# Side-chain swaps in an antibody Fv against a bacterial glyoxalase-family protein

Target, a bacterial glyoxalase/fosfomycin resistance/dioxygenase domain-containing protein: MIIPNLLVTDIEKSLSFYRDILGMELVVLVSPQKDVSFEGNGAGAAFATLEWKNQNNKNNEAQSGGQIMLQTAQSLADELPIYSSENSPTPSGTIYFRGLSPEIILNKVPQNIIVKGPLQQWYGMNELYLRDPDGYIICVGIPIGNAPQ

Starting Fv, with heavy chain (HC) and light chain (LC) each numbered sequentially: VH: DVQLQESGPSLVKPSQTLSLTCSVTGDLISSNVWSWIRKFPGNRLEYMGFVLFYDITGYNPSLKSRISITRDTSKNQYYLDLNSVTTEDTATYYCANSPLKYWGQGTLVTVSA VL: DIVLTQSPATLSVTPGNSVSLSCRASQSIGNSLHWYQQKSHESPRLLIKYANQRLSGIPSRFSGSGSGTDFTLSINSVETEDFGMYFCQQRLQSIFTFGGGTKLEIK

Folding the sequences together gives this model.
Amino acid sequence: MIIPNLLVTDIEKSLSFYRDILGMELVVLVSPQKDVSFEGNGAGAAFATLEWKNQNNKNNEAQSGGQIMLQTAQSLADELPIYSSENSPTPSGTIYFRGLSPEIILNKVPQNIIVKGPLQQWYGMNELYLRDPDGYIICVGIPIGNAPQ
Amino acid sequence: DVQLQESGPSLVKPSQTLSLTCSVTGDLISSNVWSWIRKFPGNRLEYMGFVLFYDITGYNPSLKSRISITRDTSKNQYYLDLNSVTTEDTATYYCANSPLKYWGQGTLVTVSA
Amino acid sequence: DIVLTQSPATLSVTPGNSVSLSCRASQSIGNSLHWYQQKSHESPRLLIKYANQRLSGIPSRFSGSGSGTDFTLSINSVETEDFGMYFCQQRLQSIFTFGGGTKLEIK
Repeated sequence: MIIPNLLVTDIEKSLSFYRDILGMELVVLVSPQKDVSFEGNGAGAAFATLEWKNQNNKNNEAQSGGQIMLQTAQSLADELPIYSSENSPTPSGTIYFRGLSPEIILNKVPQNIIVKGPLQQWYGMNELYLRDPDGYIICVGIPIGNAPQ
Repeated sequence: DVQLQESGPSLVKPSQTLSLTCSVTGDLISSNVWSWIRKFPGNRLEYMGFVLFYDITGYNPSLKSRISITRDTSKNQYYLDLNSVTTEDTATYYCANSPLKYWGQGTLVTVSA
Repeated sequence: DIVLTQSPATLSVTPGNSVSLSCRASQSIGNSLHWYQQKSHESPRLLIKYANQRLSGIPSRFSGSGSGTDFTLSINSVETEDFGMYFCQQRLQSIFTFGGGTKLEIK
């Protein structure tokens, strides 16, 4: 399993997107003083982990989709001195959450963060592309049952 | 699917250290928060503590001087050590993930001379 | 420490009837309360998170309500598979505490 660790400017803003819009579950918050919390809005947090569930199987218990980590520049620099506490996010690609359904989250999504979709792609996915608070381009997608062959 | 399995002795003598292992399959131990919980005779549940990445821990204050929770990411296991046990530590011990959704089956540990 | 007090300790019910289980916190915990079911010889099963959010796969006859200090788990039209122990759990603090439990048994 691969877990992306995203450099973010503000964990609270990131949670409003990943938890409150995308419906991911908060696993842990960690403060700059190493205080641990399993709840909160992320204000003053240095690090967070979130988990999402695969939404492809509507009749059964949701399967794990994966996790992401969010970390502030100061916290990352404290852990890995090759980084600077002055770094800002510089997204250059997309992050694809396979198993998050555009249909389930669409009514929570502000129009101004939609980059593309919802749409059916030629490779058999129903997709929605969003911009997160730091400019990361996020795709959520699930398979279409009858993908073109 | 995430599965957790407790293992260790079923009988421990007073004043000794109770040591349990939780083996995890279907998830990487390095990627989550891992907990120990116990259920006493009479159905009372007690949250004992957790371990997460970089071996950050939190312990129930009632156990703080006696408890240690550690992990071995190479074996995908995490551990409970409870020092100086008494008969009051007789309980069924569970391992669980955050947010306490997946639990092991539990292992009964009896503390008796 | 946040103390959770569950009442009643034992609740006898005829299948088909509805019941409510109470959990009271010693201080306000907002909505940071989970409900669990534990049947004999089984591990606890998470039913309701954050006071009122039923997990996927949990029957719709289970519902949760309340906030602050007073919380209720309701079971509409109890079925025979519902008998067992029910626990509330607070998540406001990173060291969780559980209520003493309510035993739901056949009348």

None of these binders was made or assayed, so every structure and binding outcome here is a prediction.

## Step 1: LC Gln53Glu

The predicted affinity of the LC Gln53Glu variant came out about even with the starting design. Neither side chain made a lasting contact with the target from this CDR-L2 position, so the added negative charge apparently had nothing to act on. The swap was not kept.

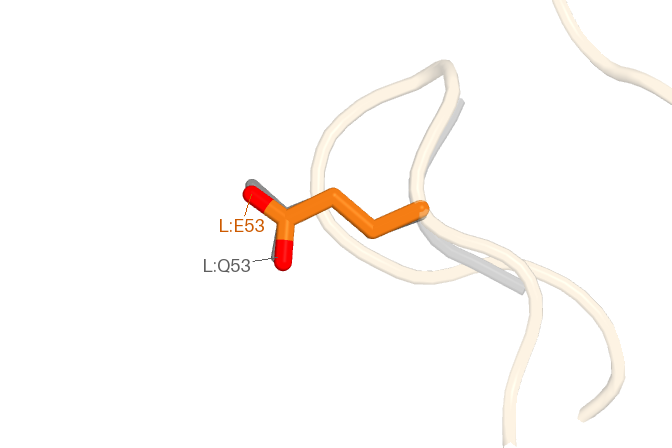
LC Gln53Glu, with no target residue near enough to draw; close-ups show the old side chain in gray, the new one in orange and target residues in blue. The close-ups each come from a single predicted structure, whose polar contacts are dashed; the text counts only contacts that most of the models share.

## Step 2: HC Tyr54Trp and HC Ile56Leu

The modelled effect of HC Tyr54Trp with HC Ile56Leu on binding was favorable. In CDR-H2, Tyr54 had only grazed target Glu79, whereas Trp54 lay against both Glu79 and Phe47. Ile56 had skimmed target Val36, while Leu56 rested on Val30 and Lys34.

The broader ring and differently branched chain probably covered more nonpolar surface, although their contributions could not be separated. LC Ser32 lost its hydrogen bond to target Glu39. Both swaps entered the running best.

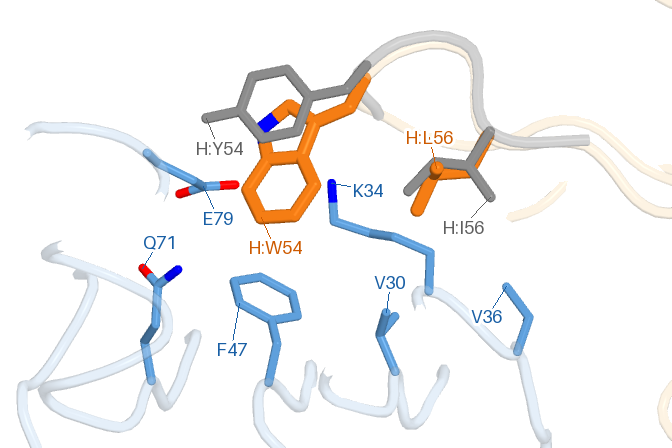
HC Tyr54Trp and Ile56Leu, with target Val30, Lys34, Val36, Phe47, Gln71 and Glu79.

## Step 3: HC Phe53Arg

The HC Phe53Arg variant gained predicted affinity. Phe53, in CDR-H2, had leaned on target Val28 and Phe47. Arg53 gave up Val28 but retained Phe47 and formed a salt bridge with Glu79, on a target helix. Neighboring HC Trp54 also reached target Val30.

Arginine likely suited this spot because its long side chain could lie along an aromatic ring while delivering a positive charge to the nearby acid. The swap was carried forward.

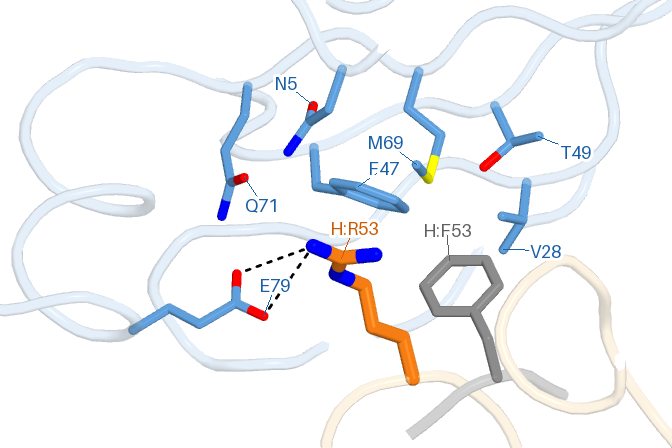
HC Phe53Arg, with target residues including Val28, Phe47 and Glu79.

## Step 4: LC Arg91Asn and LC Leu92Lys

Given LC Arg91Asn and LC Leu92Lys, the variant was expected to surpass the running best in binding. The salt bridge to target Glu39 passed from Arg91 to its CDR-L3 neighbor Lys92, where leucine had made only glancing contact. Asn91 sat against Glu39 and hydrogen-bonded to the backbone of target Phe38.

On the HC, Val33 met target Val27, Ser98 hydrogen-bonded to Glu51 and Pro99 met Phe38, while Leu56 slipped off Val30 and Val36. Moving the charge along by one residue may have let the Fv settle more snugly around this target loop. Both swaps were kept.

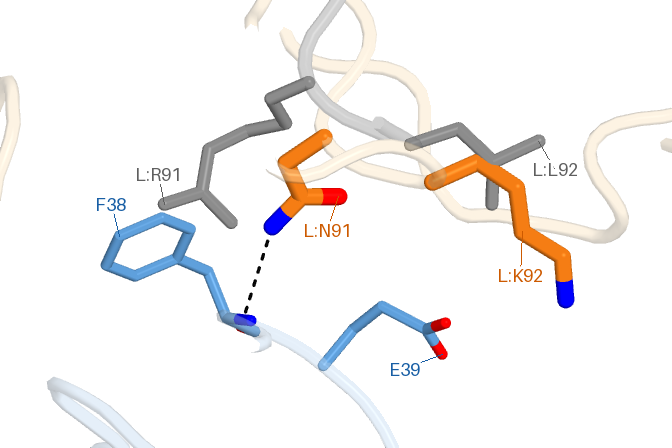
LC Arg91Asn and Leu92Lys, with target Phe38 and Glu39.

## Step 5: HC Asp55Asn and LC Phe96Met

With HC Asp55Asn and LC Phe96Met, computed binding held roughly steady. HC position 55, in CDR-H2, had no persistent target partner in either form. In CDR-L3, Met96 replaced phenylalanine against target Phe38, suggesting that a flexible nonpolar chain could stand in for the ring.

Changes elsewhere were mixed: HC Asp27 gained a salt bridge to target Lys53, for example, while HC Lys101 lost one to Glu51. The running best was unchanged.

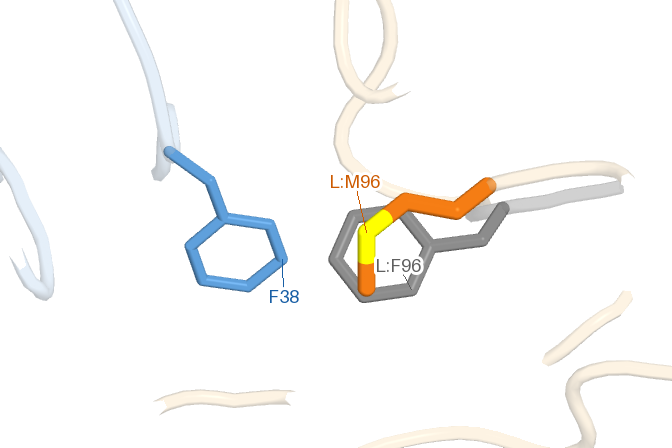
LC Phe96Met, with target Phe38.

## Step 6: HC Arg53Gln and LC Ser94Tyr

The predicted affinity of the variant with HC Arg53Gln and LC Ser94Tyr came out far behind the running best. It could not be placed reliably on the target, so its contacts were unknown.

Neutral glutamine could not have kept the salt bridge from Arg53 to target Glu79. Tyrosine may also have been too bulky where the small Ser94 of CDR-L3 had touched target Phe38. Either could have been responsible, and both were dropped.

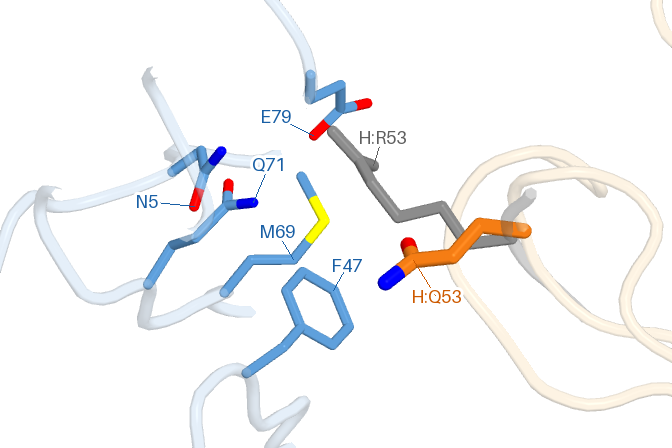
HC Arg53Gln laid onto the earlier design's pose, with target residues including Phe47, Met69 and Glu79.

## Step 7: HC Arg53Asn and HC Ser98Ile

The modelled effect of HC Arg53Asn with HC Ser98Ile on binding was strongly unfavorable. The short Asn53 lost target Phe47 and Glu79 and merely brushed Met69. In CDR-H3, Ile98 touched target Phe38 but gave up serine's contact with Val27 and its hydrogen bond to Glu51. HC Ser31 also lost its hydrogen bond to target Gln67.

The new nonpolar contacts, including those of HC Leu56 with target Val30 and Val36, apparently could not replace these polar anchors. Neither swap was kept.

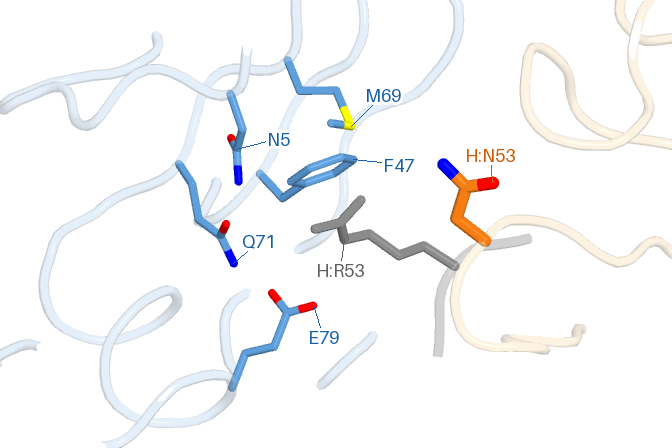
HC Arg53Asn, with target residues including Phe47, Met69 and Glu79.

## Step 8: HC Lys101Arg and LC Phe96Met

The variant with HC Lys101Arg and LC Phe96Met gained predicted affinity. Lys101, in CDR-H3, had formed salt bridges with target Glu25 and Glu51, whereas Arg101 hydrogen-bonded to Asn60. Met96 stayed against target Phe38, and LC Tyr50 lost its hydrogen bond to that residue's backbone.

These contacts did not explain the gain. Met96 had been part of an even result in step 5, which hinted at a role for arginine without isolating it. Both swaps joined the running best.

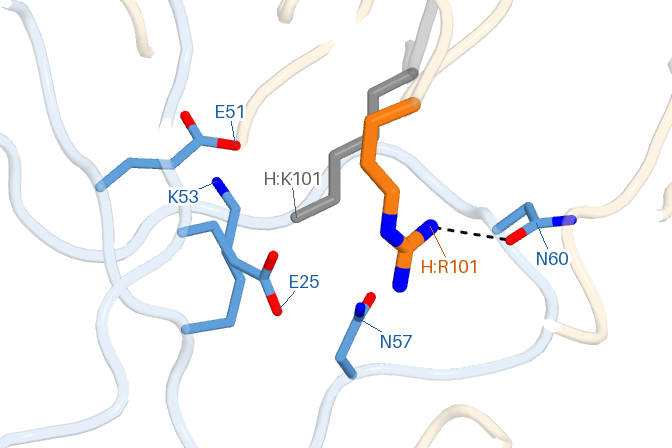
HC Lys101Arg, with target Glu25, Glu51, Lys53, Asn57 and Asn60.

## Step 9: HC Phe50Tyr and HC Tyr102Phe

Given HC Phe50Tyr and HC Tyr102Phe, the variant was expected to roughly equal the running best in binding. Tyr50, in CDR-H2, covered target Val36 and Phe38 as phenylalanine had. Phe102, in CDR-H3, retained target Lys53 and Ala62 but lost Glu61. Both rings were preserved, and the hydroxyl seemed to matter little at either site. The swaps were set aside.

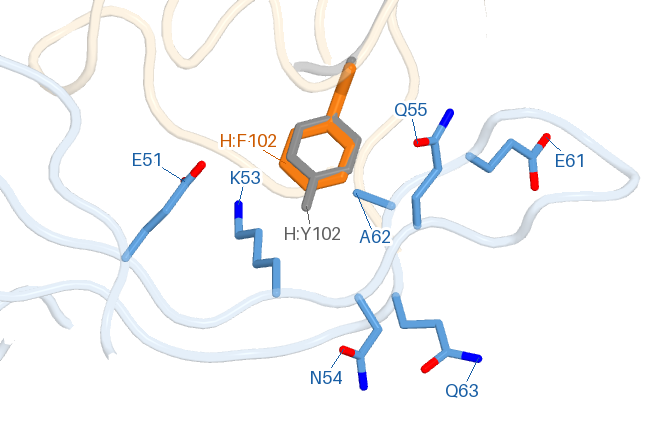
HC Tyr102Phe, with target residues including Lys53, Glu61 and Ala62.

## Step 10: HC Ser31Arg and LC Tyr50Phe

With HC Ser31Arg and LC Tyr50Phe, computed binding deteriorated. Arg31, in CDR-H1, preserved serine's hydrogen bond to target Gln67 and its contact with Ile3, and extended to Met1. In CDR-L2, Tyr50 had rested on target Glu39, but Phe50 only skirted Glu39 and Phe38.

The looser fit there, or the cost of confining a long charged chain beside nonpolar residues, may have outweighed arginine's extra reach. Both swaps were dropped.

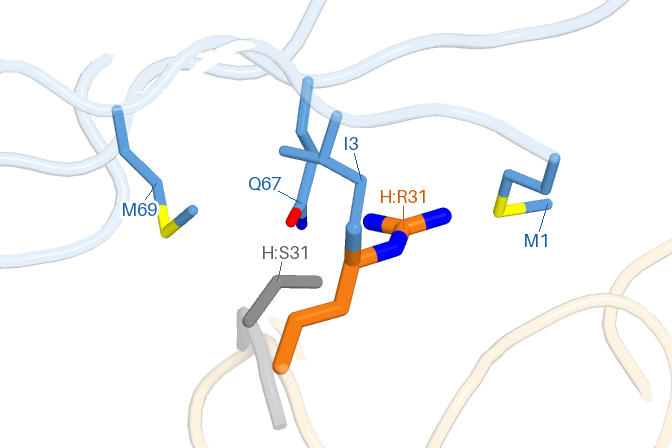
HC Ser31Arg, with target Met1, Ile3, Gln67 and Met69.

## Step 11: HC Phe50Leu, LC Lys92His and LC Met96Val

The predicted affinity of the variant with HC Phe50Leu, LC Lys92His and LC Met96Val came out far behind the running best. No dependable bound arrangement emerged.

All the replaced residues had engaged one stretch of the target: Phe50 at Val36 and Phe38, Met96 at Phe38, and Lys92 at Glu39. Smaller side chains may have left gaps around Phe38, and mostly neutral histidine would be a poor salt-bridge partner. No single swap could be blamed, and none was kept.

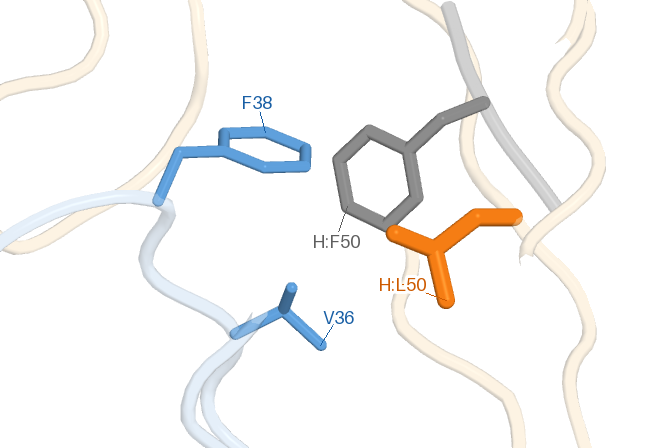
HC Phe50Leu, with target Val36 and Phe38.

## Step 12: HC Ile29Val, LC Gly30Ser and LC Leu55Glu

The modelled effect of HC Ile29Val, LC Gly30Ser and LC Leu55Glu on binding was favorable. The first two, in CDR-H1 and CDR-L1, had no stable target contacts before or after. In CDR-L2, Leu55 had just grazed target Asn60, whereas Glu55 formed a salt bridge with Lys53, despite lying near the like-charged Glu25.

HC Arg101 now made salt bridges with target Glu25 and Glu51, while HC Arg53 lost contact with Met69. Better pairing across this patch of mixed charge was a plausible cause, though indirect effects of the other swaps remained possible. All three were carried forward.

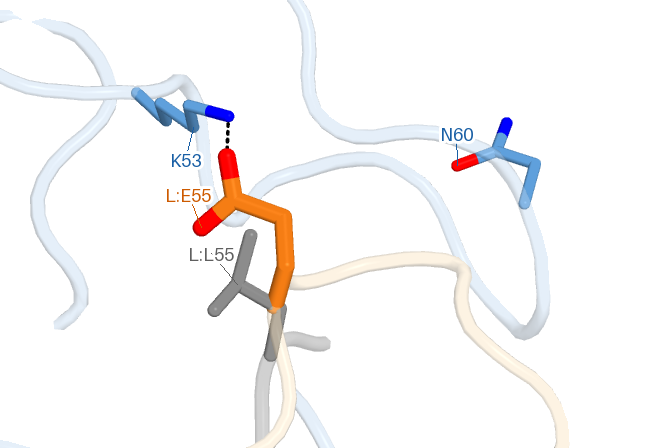
LC Leu55Glu, with target Lys53 and Asn60.

## Step 13: HC Ser31Glu and HC Arg53Val

The variant with HC Ser31Glu and HC Arg53Val lost predicted affinity. Glu31 gave up the hydrogen bond to target Gln67 and placed an acid against nonpolar Ile3 and Met69. Val53 still touched target Phe47 but could not pair with Glu79.

HC Leu52, Trp54 and Leu56 picked up target Val28, Lys34 and Val30, respectively. As in step 7, added packing seemed unable to offset lost polar interactions. Neither swap was kept.

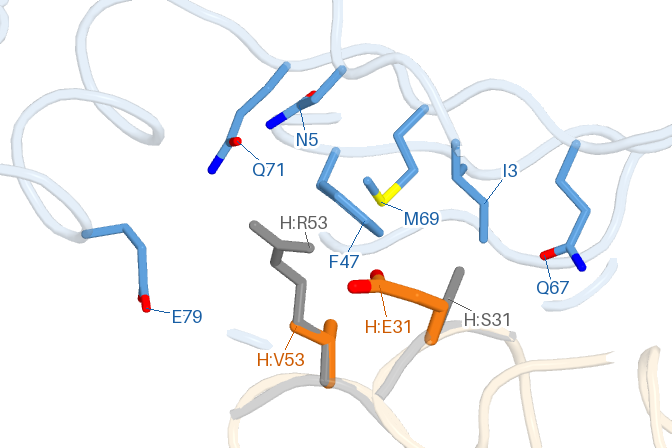
HC Arg53Val and Ser31Glu, with target residues including Ile3, Phe47, Gln67, Met69 and Glu79.

## Step 14: HC Val33Tyr and HC Tyr102Asn

Given HC Val33Tyr and HC Tyr102Asn, the variant was expected to fall far short of the running best in binding. Tyr33, in CDR-H1, touched the same target residues as valine: Val27, Val28 and Phe38. Asn102 lost tyrosine's light contacts with target Glu51, Lys53 and Ser64.

Along CDR-H3, Ser98 lost its hydrogen bond to target Glu51, Pro99 left Phe38 and Arg101 no longer lay against Glu25. Extra bulk at 33 or the missing ring at 102 may have displaced the loop. Both swaps were dropped.

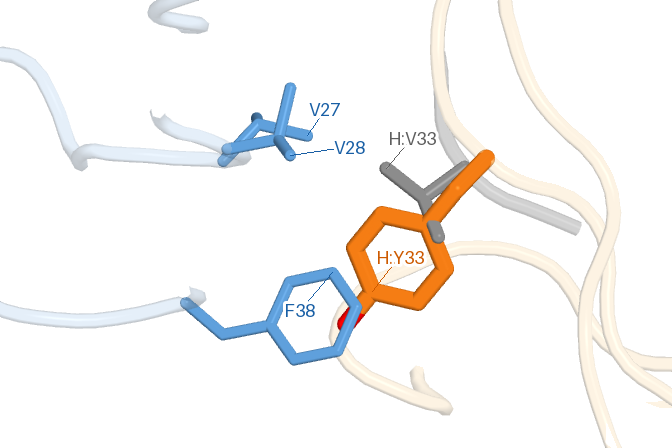
HC Val33Tyr, with target Val27, Val28 and Phe38.

## The resulting design

The best design overall came from step 12. It had a confidently modelled interface and was predicted to bind far better than the start. It carried HC Ile29Val, Phe53Arg, Tyr54Trp, Ile56Leu and Lys101Arg, together with LC Gly30Ser, Leu55Glu, Arg91Asn, Leu92Lys and Phe96Met.

Final sequence: VH: DVQLQESGPSLVKPSQTLSLTCSVTGDLVSSNVWSWIRKFPGNRLEYMGFVLRWDLTGYNPSLKSRISITRDTSKNQYYLDLNSVTTEDTATYYCANSPLRYWGQGTLVTVSA VL: DIVLTQSPATLSVTPGNSVSLSCRASQSISNSLHWYQQKSHESPRLLIKYANQRESGIPSRFSGSGSGTDFTLSINSVETEDFGMYFCQQNKQSIMTFGGGTKLEIK

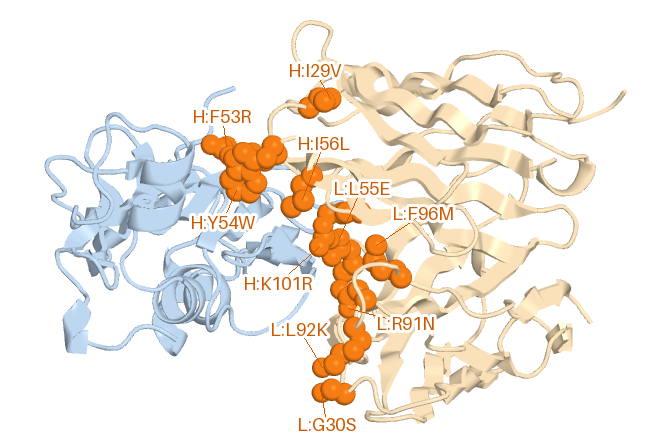
The whole final complex, with the target in pale blue, the binder in pale orange and side chains that differ from the start as orange spheres.

## What this target wants from a binder

The predictions favored close cover of target Phe38 and the nearby valines. This came from an aromatic ring at HC 50, compact HC Val33, Pro99 and LC Ser94, and methionine or phenylalanine at LC 96. Around target Phe47 and Val30, they favored a broad tryptophan at HC 54, accompanied by leucine at HC 56.

They also favored matched charges: HC Arg53 for target Glu79, LC Lys92 beside Asn91 for Glu39, HC Arg101 and LC Lys49 for the Glu25/Glu51 patch, and LC Glu55 for Lys53. Only Arg53 was supported by a swap made alone. Small serines at HC 31 and 98 supplied hydrogen bonds to target Gln67 and Glu51.

Variants were predicted to bind worse when they removed the charge at HC 53, put a charge at HC 31, enlarged HC 33, HC 98 or LC 94, or lost the ring at HC 50 or 102. Each of these came with other swaps, so they are cautions about combinations. Overall, the predictions favored keeping the polar anchors and fitting nonpolar side chains around them.